A helical minibinder against the phosphate transport accessory protein PhoU

The binder covered a mostly helical face of bacterial PhoU, the accessory protein of the phosphate-specific transport system. This surface had a patch of leucines and isoleucines, with acidic, basic and polar side chains around it. The starting design was a 90-residue minibinder that met it with its first two helices. All structures and binding outcomes here came from a structure prediction model, and none was measured in an experiment.

Target: MLEEKLDELKKKLVEEAGLAEDMVKKSIEGLIEKRKEILEKVIRGYESKMNKLEIELDEFCTNLIALYQPEAGNLRTILMILKMNNDLERIGDLTVNISESALFLIERPPVKPLIDIPRMAEETVNMLKNAVDSFINKDTKLAKSVCQKDTAVDNLRDQILRELITYMSSDPSTIDRSIHLIRISRSIERIADLSTNICEDVIFMTEGRVIKHHKDEN

Starting design: MSEREEFFFYFERLARLSKYLLAHSDSPEALRFMRRLLLARIRIRAIRRYNDREAFRRFKPELRELMREIREFMRENGLEDDDEFFEDFE

This is the structural model for those sequences.
């Protein structure tokens, strides 16, 4: 009974994760294709749906704790789901920030071609998808591979910043638009950071417990 | 400290403590504390979601007492009672 409820809870978490992934994709699509309606849907429609799923997950976890008083392993699963619920809500907030900056940008001349931002976003969505999969499947090898990809996202963020500083220095009229692009790249990088945090927790709870059981062999 | 910063401050500390307890103890008493910590985190999120400062003010004494009980348990069982977990709850 509890194990079946935990499977139901995991399925709901995967649904929330899928929505967060779509929000990242749509926020960048709206920027690239200059589509105001897509960006507004992220800000108002998708974010509302994310909040509803977050509340439902919290309530589900509360009921399971109260009804079943779960023991160690199941309690660890619920802890991880609650932490991921928070991280996914924060990802939703970050996509709203991306969409708001994109709304500013799409009504104005471009500063530069948008090549690196879509690349950052694609890598970050893959990291998020793999982070959720690593939790569901207890796959620490996958979790470690996600953590290794954080450097690539950080490098792209730094490259974008350096390039935009050059644009602002040579043409001060680009400052406001460049600041919004910097905000977008920061938000994408933050989503990648949250994905690595999920993976670090998967590794810690799986491998830390195993390592702790062997600690007393001295 | 802003209201957003205060919420993240408490939420982060409870999360770190929760993770520590799950990694270092399976005792029935530790599990009861863990269930109480998880419920406290959910309650803090609900308070933030509805921006209910009065509910948070009423909840802080309950949270402070929970943290005091957990610190005492950790000391009695030789667990690491890092001041970083408990600062501002005393």
């Amino acid at each position: 009974m509890l194990e079946e409820k935990l499977d139901e809870l995991k399925k709901k978490l995967v649904e929330e994760a899928g929505l967060a992934e779509d929000m990242v994709k749509k926020s960048i699509e709206g920027l690239i294709e200059k589509r105001k309606e897509i960006l507004e849907k992220v800000i108002r429609g998708y974010e509302s749906k994310m909040n509803k799923l977050e509340i439902e997950l919290d309530e589900f976890c509360t009921n399971l704790i109260a009804l079943y008083q779960p023991e160690a392993g199941n309690l660890r699963t619920i802890l991880m789901i609650l932490k991921m619920n928070n991280d996914l809500e924060r990802i939703g907030d970050l996509t709203v920030n991306i969409s708001e900056s994109a709304l500013f940008l799409i009504e104005r001349p471009p500063v530069k071609p948008l090549i690196d931002i879509p690349r950052m976003a694609e890598e970050t969505v893959n990291m998020l998808k793999n982070a959720v999969d690593s939790f569901i499947n207890k796959d620490t090898k996958l979790a470690k591979s996600v953590c290794q990809k954080d450097t690539a996202v950080d490098n792209l963020r730094d490259q974008i910043l350096r390039e935009l500083i050059t644009y602002m220095s040579s043409d001060p009229s680009t400052i406001d638009r460049s600041i919004h692009l910097i905000r977008i790249s920061r938000s994408i990088e933050r989503i990648a950071d949250l994905s690595t945090n999920i993976c670090e927790d998967v590794i810690f709870m799986t491998e830390g417990r195993v390592i702790k059981h062997h600690k007393d062999e001295n | 400290m802003s209201e957003r910063e205060e919420f993240f401050f408490y939420f982060e500390r409870l999360a770190r403590l929760s993770k520590y307890l799950l990694a270092h103890s399976d005792s029935p008493e530790a599990l009861r504390f863990m269930r109480r910590l998880l419920l406290a985190r959910i309650r803090i999120r609900a308070i933030r979601r509805y921006n209910d400062r009065e509910a948070f003010r009423r909840f802080k004494p309950e949270l402070r007492e929970l943290m005091r009980e957990i610190r005492e348990f950790m000391r009695e069982n030789g667990l690491e009672d890092d001041d970083e977990f408990f600062e501002d709850f005393e």

Each mutant was made from the best design so far and compared with it. Replacements always refer to the binder.

1. F8A + F11Q + K19N was predicted to bind worse. In helix 1, the phenylalanines had rested against the target's R90 and N86, while K19 had formed a salt bridge with its D201 and lain against its F204. The mutant could not be placed reliably on the target. Losing aromatic surface and a charge pair together may have loosened this helix.

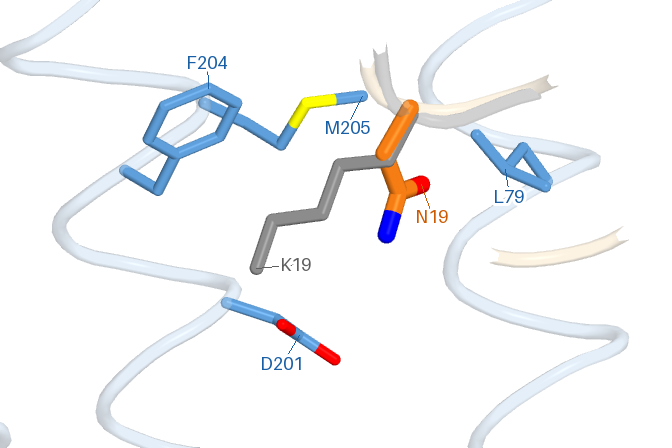
K19N laid onto the earlier pose near target D201 and F204, with the old side chain gray, the new one orange and target residues blue. Only one of the repeated predictions is pictured each time, with dashes for its possible hydrogen bonds; the discussion ignores those that don't recur across predictions.

2. L22M + R35G + R41K came out behind in the prediction, with no dependable pose. L22 had contacted the target's R76 and M205, and R41 had only grazed the surface. R35, in helix 2, had lain along the target's I65 and L75 and hydrogen-bonded to the backbone of its Q69 and P70. Glycine can do neither and destabilizes helices, which made it a plausible culprit.

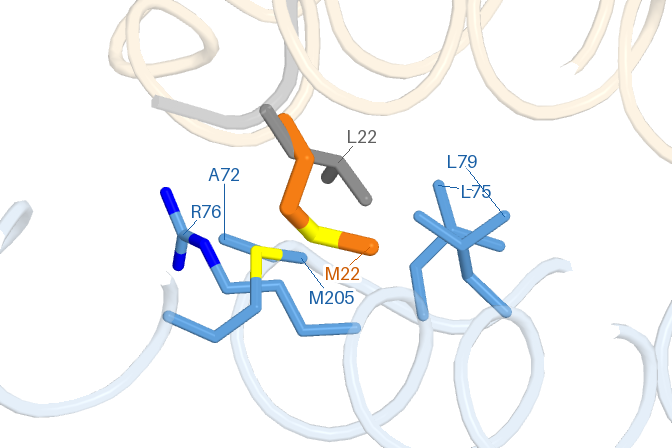
L22M laid onto the earlier pose, with target A72, L75, R76, L79 and M205.

3. With F11L + A55G, predicted affinity was higher, and this became the best design so far. The contacts did not explain the gain. Leucine gave up the contact F11 had made with the target's N86, position 55 in helix 3 stayed off the interface, and the binder's A23 and H24 lost their backbone hydrogen bonds to the target's K212.

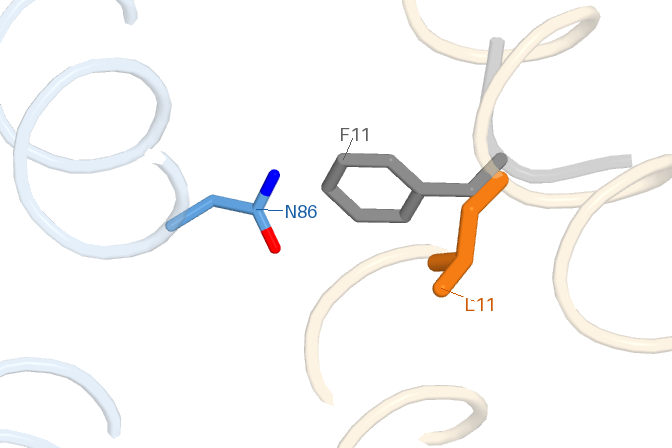
F11L beside target N86.

4. F8E + L11F + M34V scored above the best design so far in the prediction and replaced it. F8 had by now lost steady contact, whereas glutamate there formed a salt bridge with the target's R90. The restored F11 brushed the target's N86, and V34 settled against its L75, which methionine had only skimmed. The charge pair and the closer nonpolar fit could each have helped.

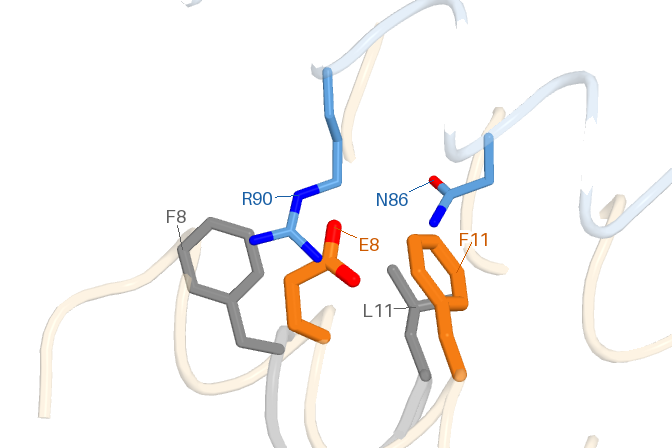
F8E and L11F with target N86 and R90.

5. A23W + L39D + R49M was predicted to bind far worse, and no reliable complex emerged. Tryptophan added bulk where A23 had just reached the target's F204. Aspartate put a charge where L39 had covered the target's T62 and I65, and methionine could not reproduce the salt bridges from R49 to its E54 and D58. Burying a carboxylate against isoleucine was probably costly, though its effect was not isolated.

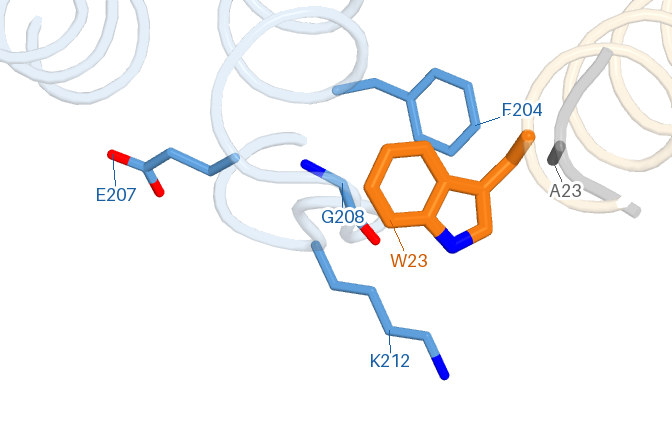
A23W with target F204, E207, G208 and K212.

6. Predicted affinity was much lower for K19I + A23Q + L38F, whose position on the target was uncertain. Isoleucine removed the charge that had paired with the target's D201, and glutamine enlarged position 23 beside its F204. L38 had nestled among the target's I65, L75, L79 and L82, where a rigid aromatic ring may have been too large.

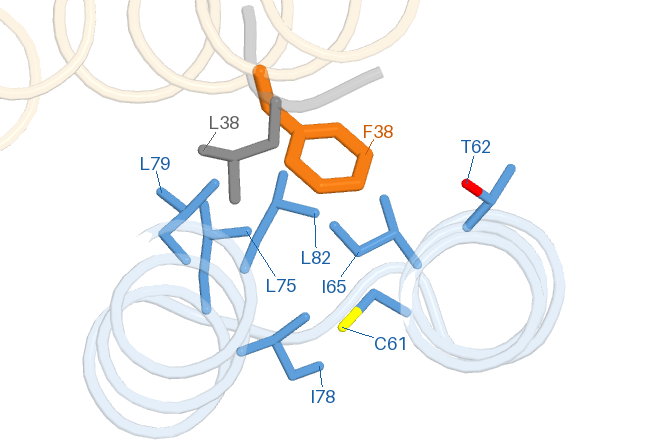
L38F among target I65, L75, I78, L79 and L82.

7. E8A + D26W + R49H came out far behind in the prediction. Alanine lost the salt bridge to the target's R90. Histidine still touched the target's I55 but no longer paired with its E54 and D58. In the loop after helix 1, tryptophan made no lasting contact where D26 had grazed the target's A72. The cost could have come from the lost charge pairs, an altered loop or their combination.

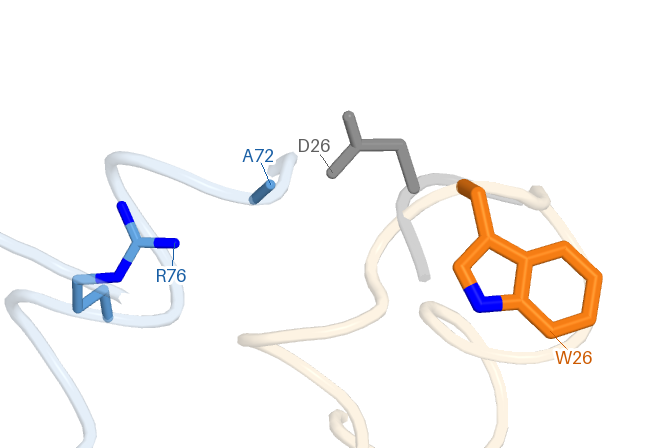
D26W near target A72 and R76.

8. D26V + L31R + I42L was predicted to bind much worse, although it made new contacts. R31 formed a salt bridge with the target's E71, and L42 kept the partners of isoleucine while adding the target's C61. However, V26 made no steady contact, and the binder's L38 came away from the target's L82. Changing the branching at position 42 may have shifted helix 2, but the contacts did not clearly account for so large a drop.

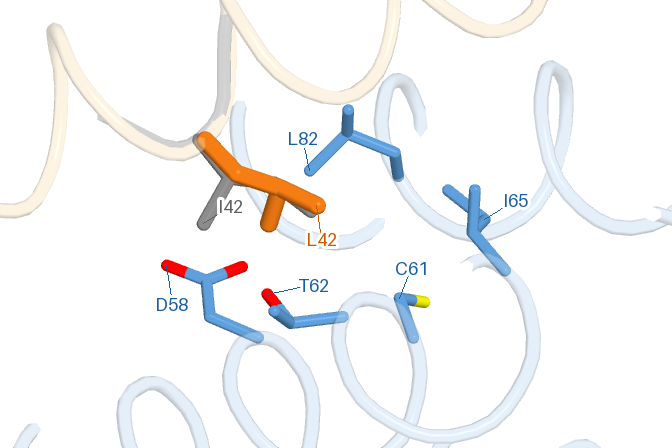
I42L with target D58, C61, T62, I65 and L82.

9. L31D + I47L + D88E left predicted affinity about the same and was not kept. L31 had lain against the target's E71 and A72. Aspartate brought a like charge near E71 but also hydrogen-bonded to the backbone of A72 and touched the target's L75, so these effects may have offset each other. Binder positions 47 and 88 stayed clear of the target.

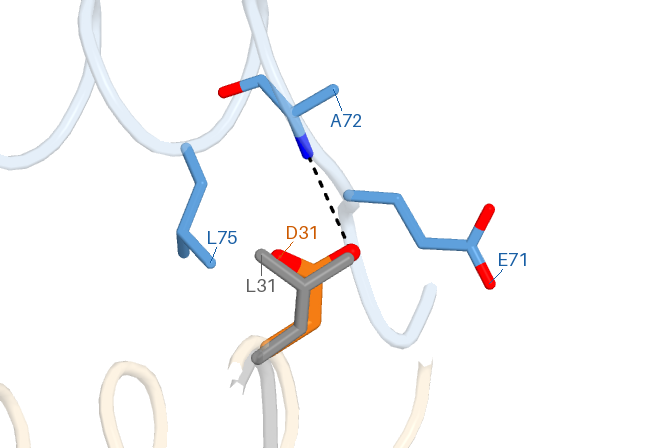
L31D with target E71, A72 and L75.

10. L22M + L38T + R45A scored far below the best design so far in the prediction and had no trustworthy pose. Methionine replaced the leucine against the target's R76, and the smaller, polar threonine replaced the one in the hydrophobic patch. Alanine removed the side chain that had paired with the target's E54 and D58 and hydrogen-bonded to its N86. Helix 2 probably lost nonpolar and polar anchoring at once.

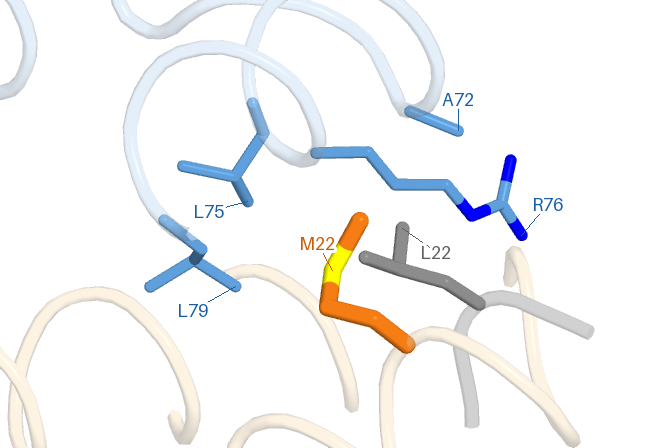
L22M with target A72, L75, R76 and L79.

11. For L22D + A23Y + L38I, predicted affinity was far lower. The new contacts looked reasonable: D22 paired with the target's R76, Y23 lay against its F204 and G208, and I38 kept the leucine's partners. Elsewhere, the binder's S18 left the target's L79, and its L31 left the target's A72. One possible reading is that the new salt bridge did not repay the cost of stripping water from an aspartate beside L79.

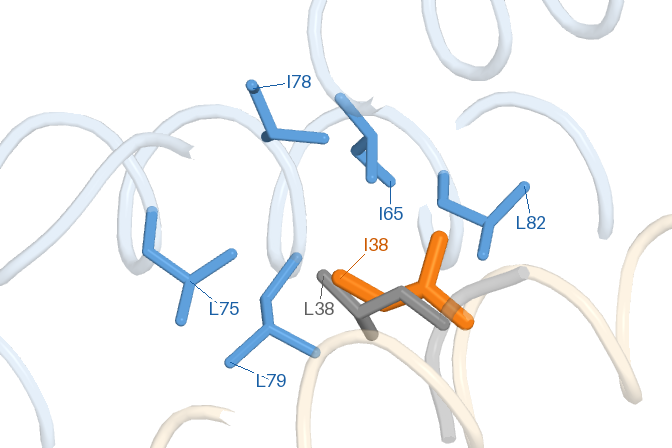
L38I among target I65, L75, I78, L79 and L82.

12. A23K + L31Y + I42Y was predicted to bind far worse, and the model found no convincing placement. Each replacement was larger than the original, near the target's F204, E71 and L82 respectively. I42 had fitted between the target's D58, T62 and L82, so crowding by tyrosine was one possible cause.

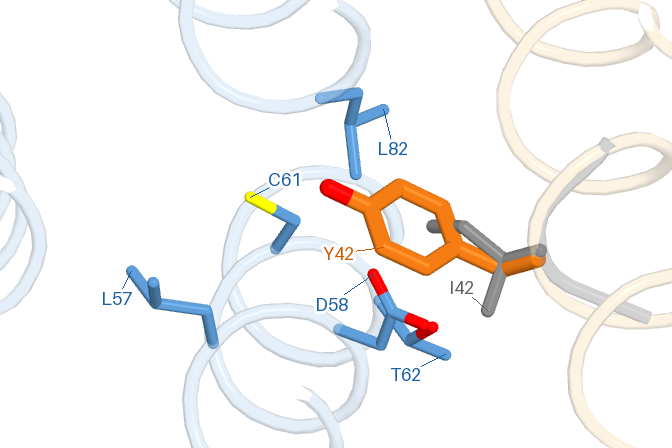
I42Y laid onto the earlier pose, with target D58, C61, T62 and L82.

13. R41M + R48K + R75E came out far ahead in the prediction and became the best design so far. R41 had only brushed the target's L82 and K83, whereas methionine lay against its L79. K48 just reached the target's E89, and E75 in helix 3 made no steady contact. Helix 1 also engaged more: binder E8 hydrogen-bonded to the target's N86, while binder F11 rested on the target's K83 and binder E12 formed a salt bridge with it. A neutral side chain plausibly suited a site between leucines and a lysine better than arginine had, though R41M was never tested alone.

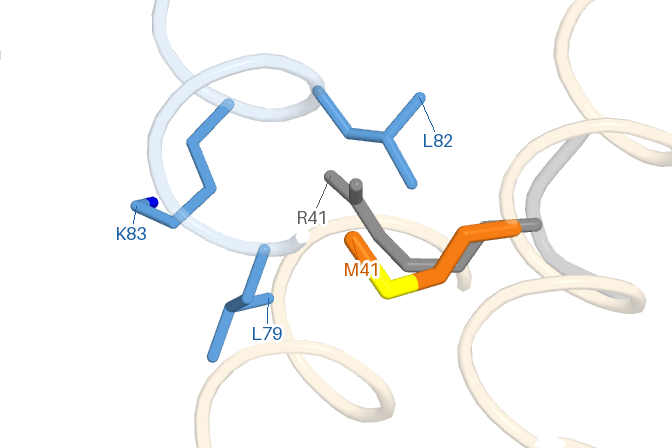
R41M with target L79, L82 and K83.

14. S18W + L22W + D26L was predicted to bind much worse. Where serine had touched the target's L79, W18 also reached its L75, R76 and F204. W22 gained the target's G73 but lost its L75, and L26 found no steady partner. Meanwhile, the binder's L31 lost the target's E71, A72 and L75, suggesting that the large rings had propped the start of helix 2 away from the surface.

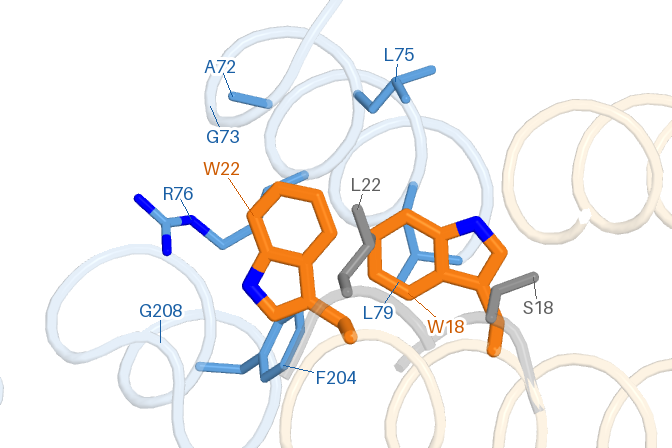
S18W and L22W with target A72, G73, L75, R76, L79 and F204.

15. F11Y + I42V + R45Y came out behind in the prediction. Y11 hydrogen-bonded to the backbone of the target's L82 but left its K83. The shorter V42 kept the target's L82 and lost its D58, C61 and T62. Y45 hydrogen-bonded to the target's E54 and N85 in place of arginine's salt bridges to D58 and E89. A neutral ring was probably a poorer match for this acidic area, and the looser fit at position 42 may have added to the loss.

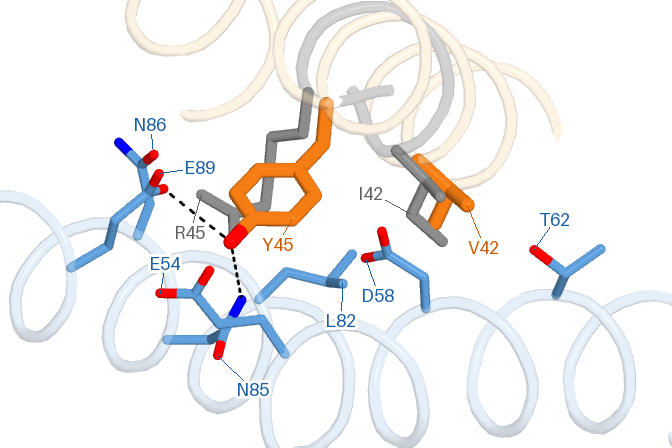
R45Y and I42V with target E54, D58, T62, L82, N85 and E89.

16. With R13A + K48L + R49E, predicted affinity was essentially unchanged, and the best design so far stayed. Position 13 remained off the interface, and L48 lost the faint contact with the target's E89. E49 still touched the target's I55 but traded a salt bridge with D58 for a like charge near E54. The binder's E8 also lost its links to the target's N86 and R90. These outlying charge pairs thus seemed dispensable in this background, which cautions against blaming them alone for mutant 7.

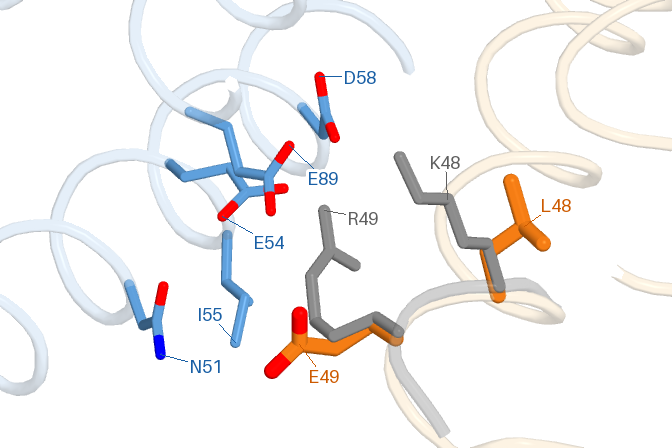
R49E and K48L with target E54, I55, D58 and E89.

17. F11N + L39Q + I42T was predicted to bind worse. N11 merely grazed the target's N86, where phenylalanine had covered both it and K83. Q39 and T42 each hydrogen-bonded to the target's T62, but T42 lost the target's D58 and C61, and the binder's L38 lost the target's I78. The new hydrogen bonds apparently did not make up for the reduced nonpolar packing.

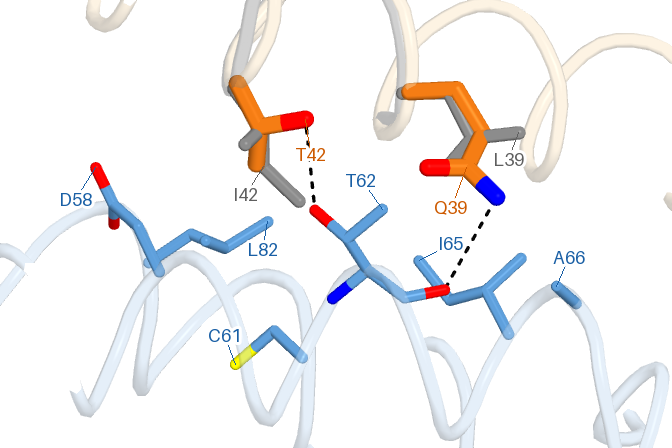
I42T and L39Q with target D58, C61, T62, I65 and L82.

The best design overall was mutant 13, which carried F8E + M34V + R41M + R48K + A55G + R75E relative to the start. It was predicted to bind far better than the starting design, with a confidently modelled interface.

Final design: MSEREEFEFYFERLARLSKYLLAHSDSPEALRFVRRLLLAMIRIRAIKRYNDREGFRRFKPELRELMREIREFMEENGLEDDDEFFEDFE

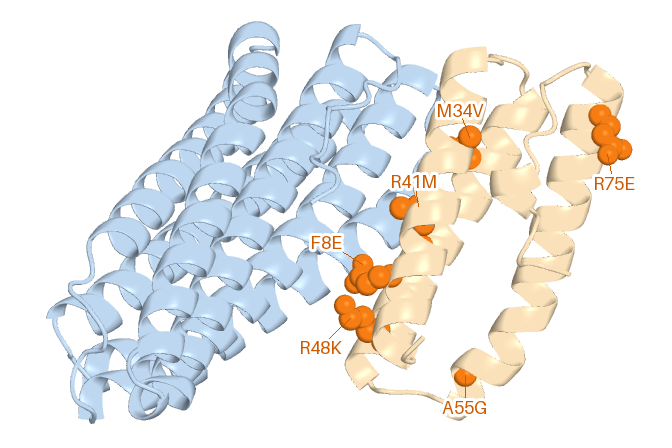
The final complex, with the target pale blue, the binder pale orange and side chains that differ from the start as orange spheres.

Because replacements always came in groups, the preferences of single positions remained inferences. The predictions favored medium-sized nonpolar side chains over the target's I65, L75, I78, L79 and L82, supplied by binder V34, L38, L39, M41 and I42, with L22 alongside. Every mutant that changed binder L22, L38, L39 or I42 was predicted to bind worse, even when the replacement was a close chemical relative.

Around that core, the predictions favored long, positive binder side chains: R45 facing the target's D58, N86 and E89, R35 reaching the backbone of its Q69 and P70, and K19 facing its D201 and F204. Binder F11 and E12 complemented the target's K83. Binder E8 paired with the target's R90, but that bridge seemed less essential, and binder positions 31, 48 and 49 tolerated some changes of charge.

The predictions argued against large rings at binder positions 18, 22, 38 and 42, polar groups in the hydrophobic core, anything bigger than alanine at position 23, and hydrophobic replacements for the binder's D26. An extra salt bridge or hydrogen bond was no guarantee of higher predicted affinity when the surrounding packing suffered.